# Substitutions at a nanobody's hydrophobic CDR3 interface

The starting design is a nanobody that sets its CDR3 against a largely hydrophobic site on a bacterial protein annotated as "RNA signal recognition particle 4.5S RNA".

Target sequence: MYLAIAILSVKPENKADYHKAAEFMADWSMKYGALEVMEAWEDTVPTGNVTDMRMAVNAPDDERIVAGWVIWPDKETLDRAKEAMGKGEGFEGYPEGDPPFDGSRLIFGEFEPLLTRGRKED

Starting nanobody: EVQLVESGGGLVQPGGSLTLSCAASGFTFSTADMAWYRQAPGKKRELVAAISSGGRTNYMDSVKGRFTISRDNAKNSVYLQMNSLRAEDTAVYYCARLFFGPIFFASWGQGTLVTVSS

A model of the two together, with the target as the first chain:
């Protein structure tokens, strides 16, 4: 397993547009071999004295934190998906225009699992 | 702040060549995936070429064999060598930093105009 994880902030008025873009990307990722996609909207995000999620992305006061991940079988599958995206394969319906968030404040990483416990299917 | 500054556009005759340059700052360039997009008047923006952080390249079919994307991590720069230019290549060309994960987006430069005309 290999993980791609992102944290960003989104204006509440852009939540629907974000959801649409995220849904497209989730469907696309699953088509190209992803095992799982999650997009999570802020419910409770604590503030800290040294750091917190809002500080990490320099979130404006009027924006909400979004956390998302994609789980791939392995890095090779992720790299193949990146190649397909670079050729524009399957991206014909991706929402056009400016993104519904400030990408300059998005943070991201790719991870090998250290520990896993799975949720049961159904 | 992510900044992408394109240069090298201009007027060129059919069959001619141009080299586009993009100077990048505000992020770790060596680990970023980069691309060139273009937008012709009245048309949608389209991916022209992409180069991964590891140097792997991809091209749209219509430019394959004529255009070459490259990067220089020491100069935080990405380039597009355009050869055998055609009138259909006329567009504003944008340098982009690509993000690929649970959401997709591209950060864009201001663009540089390429006009292919007699």
């Amino acid at each position: 397993m290999y993980l791609a994880i992102a944290i960003l902030s989104v204006k509440p008025e852009n939540k629907a547009d974000y959801h649409k873009a995220a849904e497209f990307m989730a469907d696309w990722s699953m088509k190209y071999g992803a095992l799982e996609v999650m997009e999570a909207w802020e419910d409770t995000v604590p503030t800290g004295n040294v750091t917190d999620m809002r500080m990490a992305v320099n979130a404006p006061d009027d924006e909400r934190i979004v956390a998302g991940w994609v789980i791939w079988p392995d890095k090779e599958t992720l790299d193949r998906a990146k190649e397909a995206m670079g050729k524009g394969e399957g991206f014909e319906g991706y929402p056009e225009g400016d993104p519904p968030f400030d990408g300059s404040r998005l943070i991201f990483g790719e991870f090998e699992p250290l520990l896993t416990r799975g949720r049961k299917e159904d | 702040e992510v900044q992408l500054v394109e240069s090298g556009g201009g007027l060129v005759q059919p069959g001619g060549s141009l080299t586009l340059s993009c100077a990048a700052s505000g992020f770790t360039f060596s680990t970023a995936d980069m691309a060139w997009y273009r937008q012709a008047p009245g048309k949608k923006r389209e991916l022209v070429a992409a180069i991964s952080s590891g140097g792997r390249t991809n091209y749209m079919d219509s430019v394959k064999g004529r255009f070459t994307i490259s990067r220089d991590n020491a100069k935080n720069s990405v380039y597009l060598q355009m050869n055998s230019l055609r009138a259909e290549d006329t567009a504003v060309y944008y340098c982009a930093r690509l993000f690929f994960g649970p959401i997709f987006f591209a950060s864009w430069g201001q663009g540089t105009l390429v006009t292919v005309s007699s």

All structures and binding outcomes here come from computation, and none has been measured. Numbering runs sequentially along each chain, without an antibody scheme.

In CDR3, Phe99 and Pro102 lie mainly against the target's strands, Phe100 and Ile103 mainly against its helices, and Phe104 and Phe105 reach its loops. Elsewhere, binder Asp33 and Lys44 form salt bridges with target Lys82 and Glu96, respectively. Each mutant is compared with the parent sequence, meaning the best design so far.

## Phe104Met

Phe104Met on this binder is predicted to make it bind far more loosely. In the parent, Phe104 sits among target Met25, Met85, Phe91 and Tyr94, with a backbone hydrogen bond to Tyr94. The mutant cannot be placed reliably. Methionine is still hydrophobic, so the ring's flat, rigid shape probably matters.

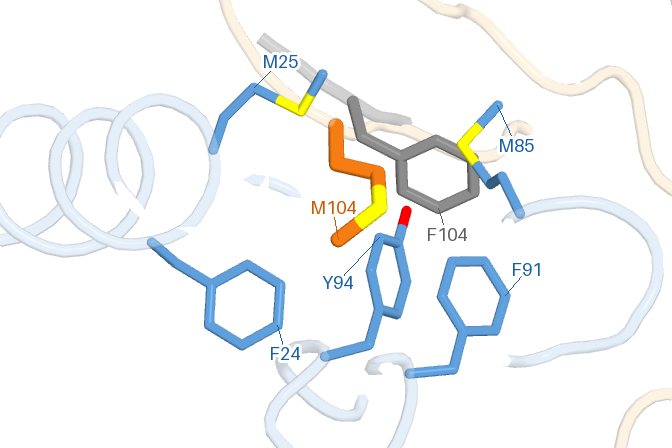
Phe104Met, with the old side chain gray, the new one orange, and target residues including Met25, Phe91 and Tyr94 blue. Throughout, dashed lines are the polar contacts of just the one model drawn; some don't hold up in repeat predictions, and the text doesn't count them.

## Leu98Val/Phe104Tyr/Phe105His

With Leu98Val/Phe104Tyr/Phe105His, the modelled association seems to deteriorate. Binder Leu98 only grazes target Met85, while Phe105 rests on target Phe101, Gly103 and Leu106. Both new rings are more polar, which may suit their greasy surroundings poorly, but no dependable pose emerges and the substitutions cannot be judged separately.

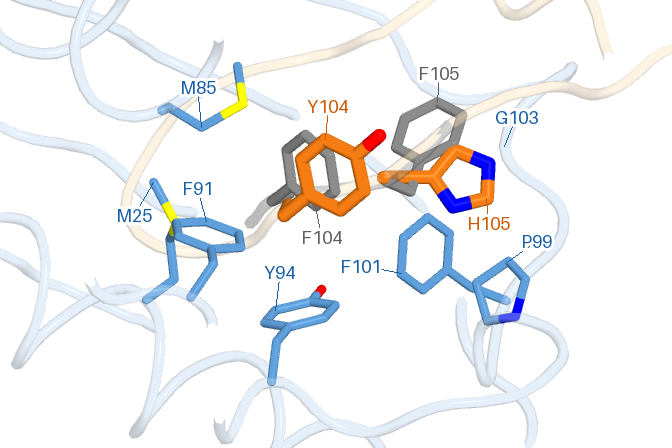
Phe104Tyr/Phe105His laid onto the parent pose, near target Met85, Tyr94 and Phe101.

## Pro102Leu

Variant Pro102Leu behaves as a severely compromised binder in the prediction. The proline fits against target Ala6, Gly68, Trp69 and Val70, whereas the mutant has no clear placement. Leucine may be too large for this strand surface, and it also removes proline's restraint on the loop.

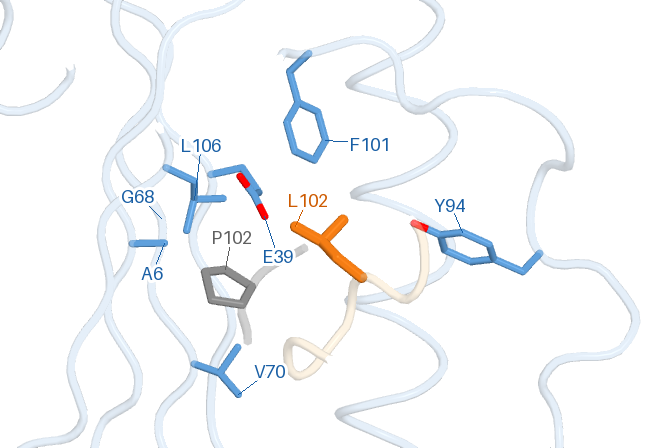
Pro102Leu overlaid on the parent pose, beside target Ala6, Gly68 and Val70.

## Asp33Glu/Gly54Arg/Phe99Leu

For Asp33Glu/Gly54Arg/Phe99Leu, the prediction is looser binding. In the parent, CDR1 Asp33 pairs with target Lys82, CDR2 Gly54 makes no consistent contact, and Phe99 covers target Ala6, Leu106 and Phe108. A longer acid might strain the salt bridge, or leucine might cover less surface, but the mutant's pose is too uncertain to tell.

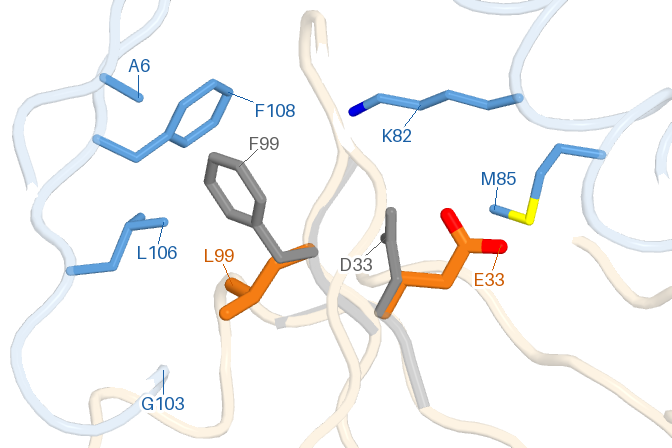
Asp33Glu/Phe99Leu laid onto the parent pose, with target Lys82, Leu106 and Phe108.

## Phe100Ser

With Phe100Ser, the computed association seems to deteriorate sharply. The parent's ring is surrounded by target Met25, Trp28, Trp72, Leu78, Ala81, Lys82 and Met85. The mutant finds no convincing pose, plausibly because a small, polar serine leaves this pocket empty.

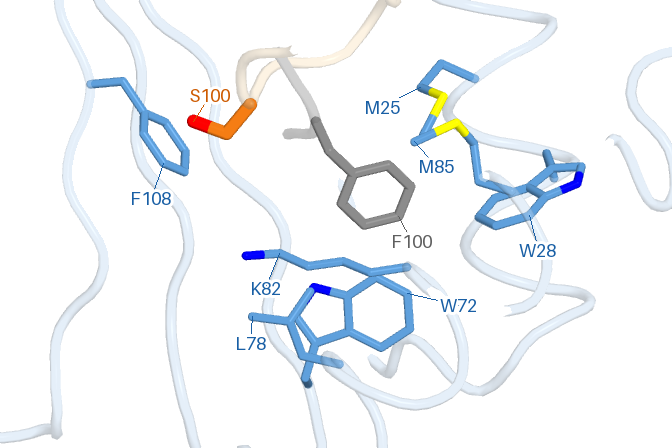
Phe100Ser overlaid on the parent pose, among target Met25, Trp28, Trp72 and Met85.

## Phe100Arg

Variant Phe100Arg is modelled as a badly compromised binder, again without a reliable pose. Arginine has the bulk that serine lacks, but it would probably bury a charge among the ring's mostly nonpolar neighbours. The starting design remains the parent sequence.

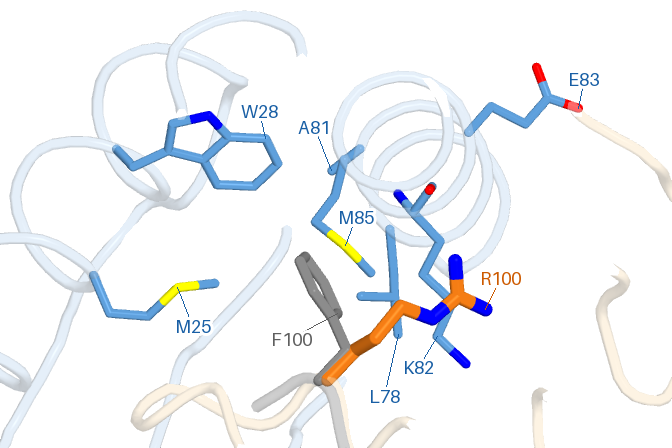
Phe100Arg laid onto the parent pose, near target Trp28, Leu78 and Lys82.

## Asn58Ser/Phe99Trp/Phe100Ile

Asn58Ser/Phe99Trp/Phe100Ile is predicted to bind the target more tightly, and it becomes the parent sequence. In CDR2, position 58 moves its contact from target Lys87 to Gly86. Binder Trp99 keeps target Ala6 and Phe108, trades Leu106 for Ala4 and Ile5, and hydrogen bonds to Glu110. Binder Ile100 occupies less of the pocket, touching target Trp28, Lys82 and Met85.

Elsewhere, binder Leu47 exchanges target Lys87 for Met85, and binder Arg97 reaches target Phe108. Binder Val2 leaves target Ser104, and Phe104 loses its backbone hydrogen bond. The broader indole may pair well with a smaller neighbour, although no substitution can be credited alone.

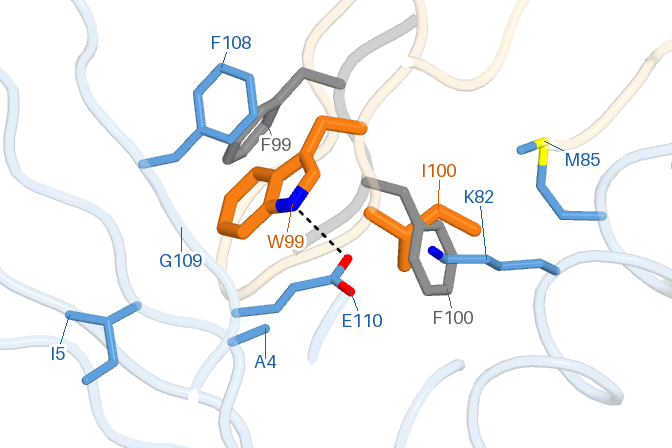
Phe99Trp/Phe100Ile with target Ala4, Lys82, Met85, Phe108 and Glu110.

## Ile100Trp

With Ile100Trp, the predicted association seems to weaken greatly. Isoleucine's contacts with target Trp28, Lys82 and Met85 give way to an unresolved pose. The pocket accepts phenylalanine in the starting design, so tryptophan may simply be too big, at least beside binder Trp99.

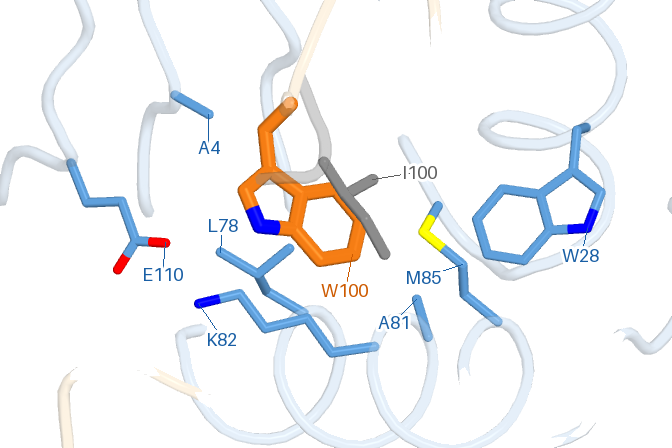
Ile100Trp among target Trp28, Leu78, Lys82 and Met85.

## Ser58Asn/Ile100Phe/Pro102Ile

Variant Ser58Asn/Ile100Phe/Pro102Ile behaves as a much poorer binder in the calculation, with no trustworthy placement. Positions 58 and 100 revert to their starting residues, while isoleucine replaces the proline lying against the target's strands. Losing proline is the natural suspect given Pro102Leu, though crowding between binder Phe100 and Trp99 could contribute.

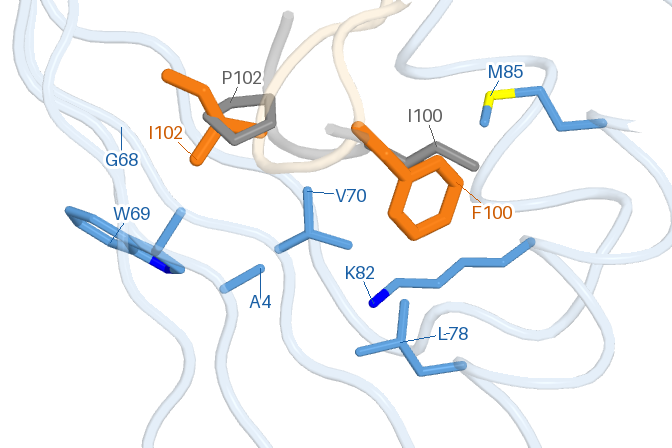
Ile100Phe/Pro102Ile near target Gly68, Trp69, Val70 and Met85.

## Ser58Leu/Ile103Gln/Phe104Glu

Ser58Leu/Ile103Gln/Phe104Glu is expected to bind far more loosely. In the parent, Ser58 touches target Gly86, and Ile103 nestles against target Tyr18, Ala21, Ala22 and Phe101. The new contacts are uncertain, but burying an amide at 103 and a carboxylate at 104 is likely costly, since both must shed water.

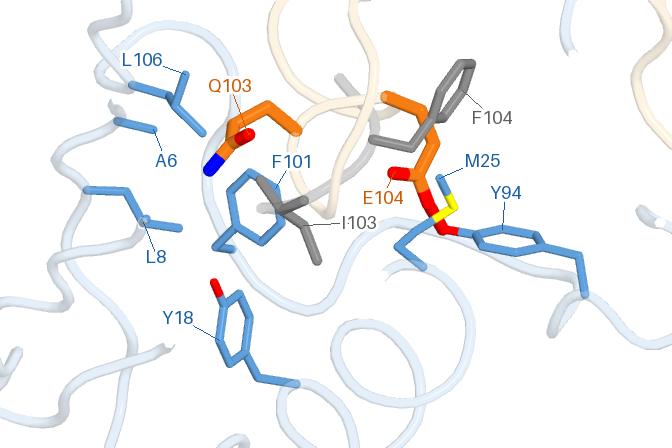
Ile103Gln/Phe104Glu with target Tyr18, Met25, Tyr94 and Phe101.

## Tyr59Ile/Arg97Tyr/Ile103Leu

With Tyr59Ile/Arg97Tyr/Ile103Leu, the modelled association seems to deteriorate severely. Binder Tyr59 only brushes target Gly86 and Lys87, while Arg97 leans on target Phe108. Leucine keeps position 103 hydrophobic but branches differently, which could spoil its fit against the helix. Without a credible pose, the contacts do not identify the cause.

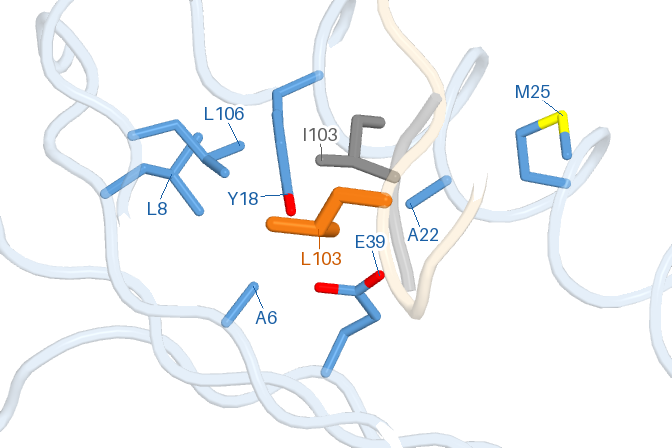
Ile103Leu beside target Tyr18, Ala22 and Met25.

## Arg56Glu/Ser58Asp/Phe105Leu

Variant Arg56Glu/Ser58Asp/Phe105Leu is computed to be a heavily compromised binder, and its position is unresolved. The parent's CDR2 Arg56 forms a salt bridge with target Glu83, so acids at 56 and 58 may turn attraction into repulsion. Leucine also removes the ring that meets target Gly103, Leu106 and Phe108.

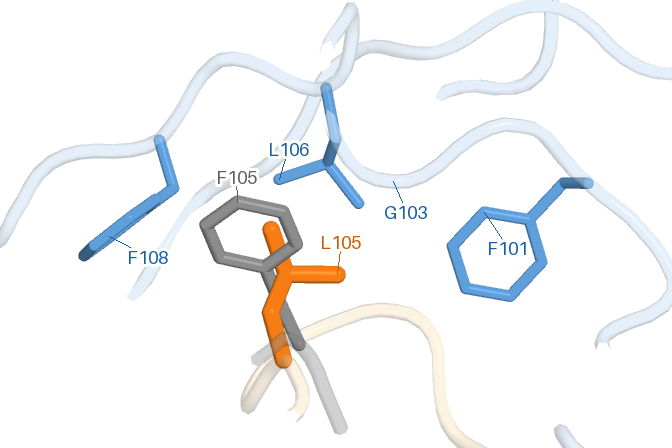
Phe105Leu with target Phe101, Gly103, Leu106 and Phe108.

## Phe105Tyr

For Phe105Tyr, the prediction is tighter binding, and the substitution joins the parent sequence. The ring keeps target Gly103 and Leu106, leaves Phe108, and picks up target Pro99 and Phe101. Binder Arg97 also loses target Phe108, and Trp99 loses target Ile5. Tyrosine may fit this target loop better, since its hydroxyl extends the side chain, but no new hydrogen bond appears.

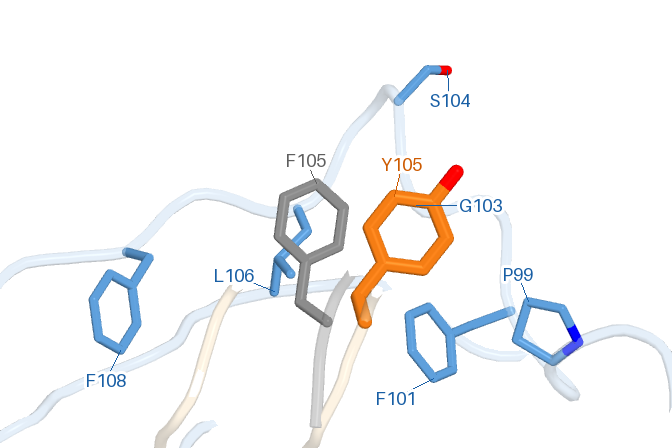
Phe105Tyr beside target Pro99, Phe101, Gly103 and Leu106.

## Gly101Met

With Gly101Met, the predicted association seems to fall off steeply. This CDR3 glycine makes only glancing contact with target Ala4, Met25, Ser29, Val70 and Phe108, and the mutant has no settled pose. There may be no room for a side chain, or the turn may need backbone angles that favor glycine.

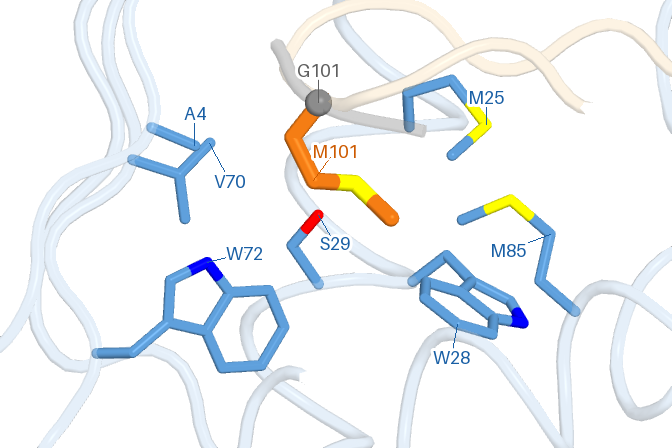
Gly101Met among target Ala4, Met25, Ser29 and Val70.

## Ile103Trp

Variant Ile103Trp behaves as a far weaker binder in the model. The pose shifts: tryptophan keeps target Ala21 and Phe101 but exchanges Tyr18 and Ala22 for Pro99 and Pro100. Binder Pro102 comes away from target Ala6, Gly68 and Trp69.

Binder Arg45 gains a salt bridge to target Asp98, and Arg97 and Ile100 reach target Phe108 and Trp72, respectively. These additions apparently cannot compensate for an oversized residue unseating the loop.

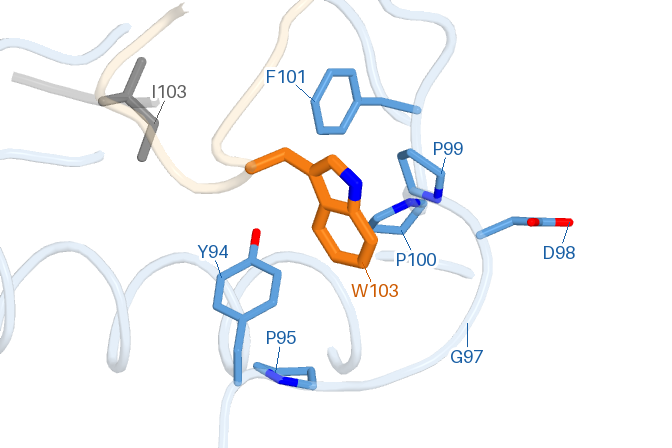
Ile103Trp with the parent laid onto the new pose, near target Pro99, Pro100 and Phe101.

## Pro102Ile

Pro102Ile on this binder is predicted to loosen binding greatly. No well-defined arrangement replaces proline's fit against target Ala6, Gly68, Trp69 and Val70. Together with Pro102Leu, this suggests that hydrophobicity cannot stand in for proline's compact ring and constrained backbone.

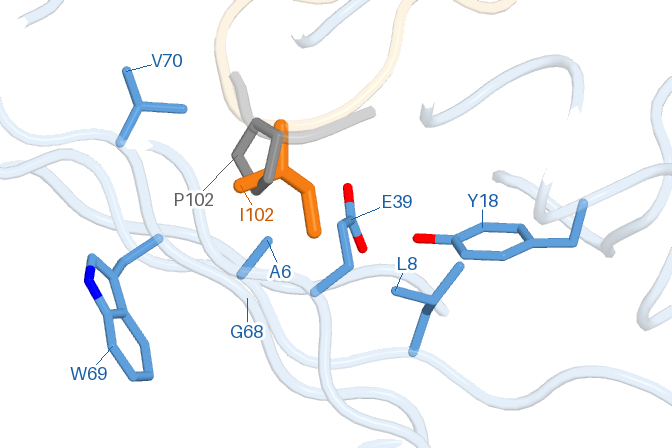
Pro102Ile against target Ala6, Gly68, Trp69 and Val70.

## What this target wants from a binder

The best design carries Asn58Ser/Phe99Trp/Phe100Ile/Phe105Tyr. It is predicted to bind far better than the start, with moderate confidence in the modelled interface.

Final sequence: EVQLVESGGGLVQPGGSLTLSCAASGFTFSTADMAWYRQAPGKKRELVAAISSGGRTSYMDSVKGRFTISRDNAKNSVYLQMNSLRAEDTAVYYCARLWIGPIFYASWGQGTLVTVSS

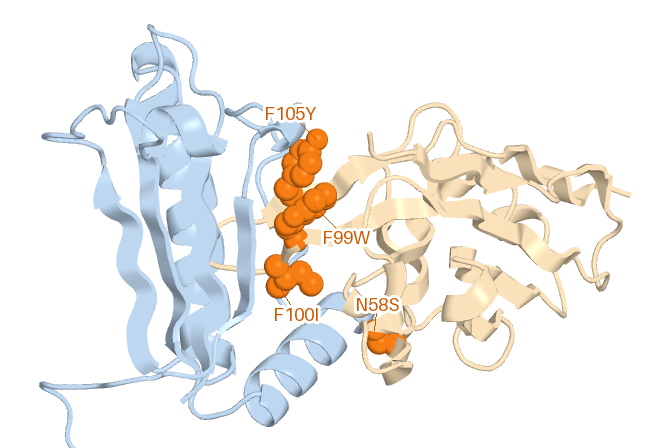
The final complex, with the target pale blue, the binder pale orange, and side chains that differ from the start as orange spheres.

The predictions favor a closely fitted, hydrophobic CDR3 from positions 99 to 105. They prefer tryptophan at 99, finally resting on target Leu106 and Phe108, together with a medium-sized nonpolar residue at 100 and serine at 58. The turn fares best with Gly101 and Pro102, followed by Ile103 against the target helix. Aromatic rings complete the fit: Phe104, whose backbone hydrogen bond to target Tyr94 is present in the final model, and Tyr105 along the target loop.

Around this core, binder Asp33, Lys44 and Arg56 complement target Lys82, Glu96 and Glu83, although their individual contributions are untested. The predictions argue against serine or arginine at 100, tryptophan at 100 or 103, bulk at 101 or 102, and removing the ring at 104. Several purely hydrophobic replacements fare poorly, so side-chain shape appears to matter alongside nonpolar character.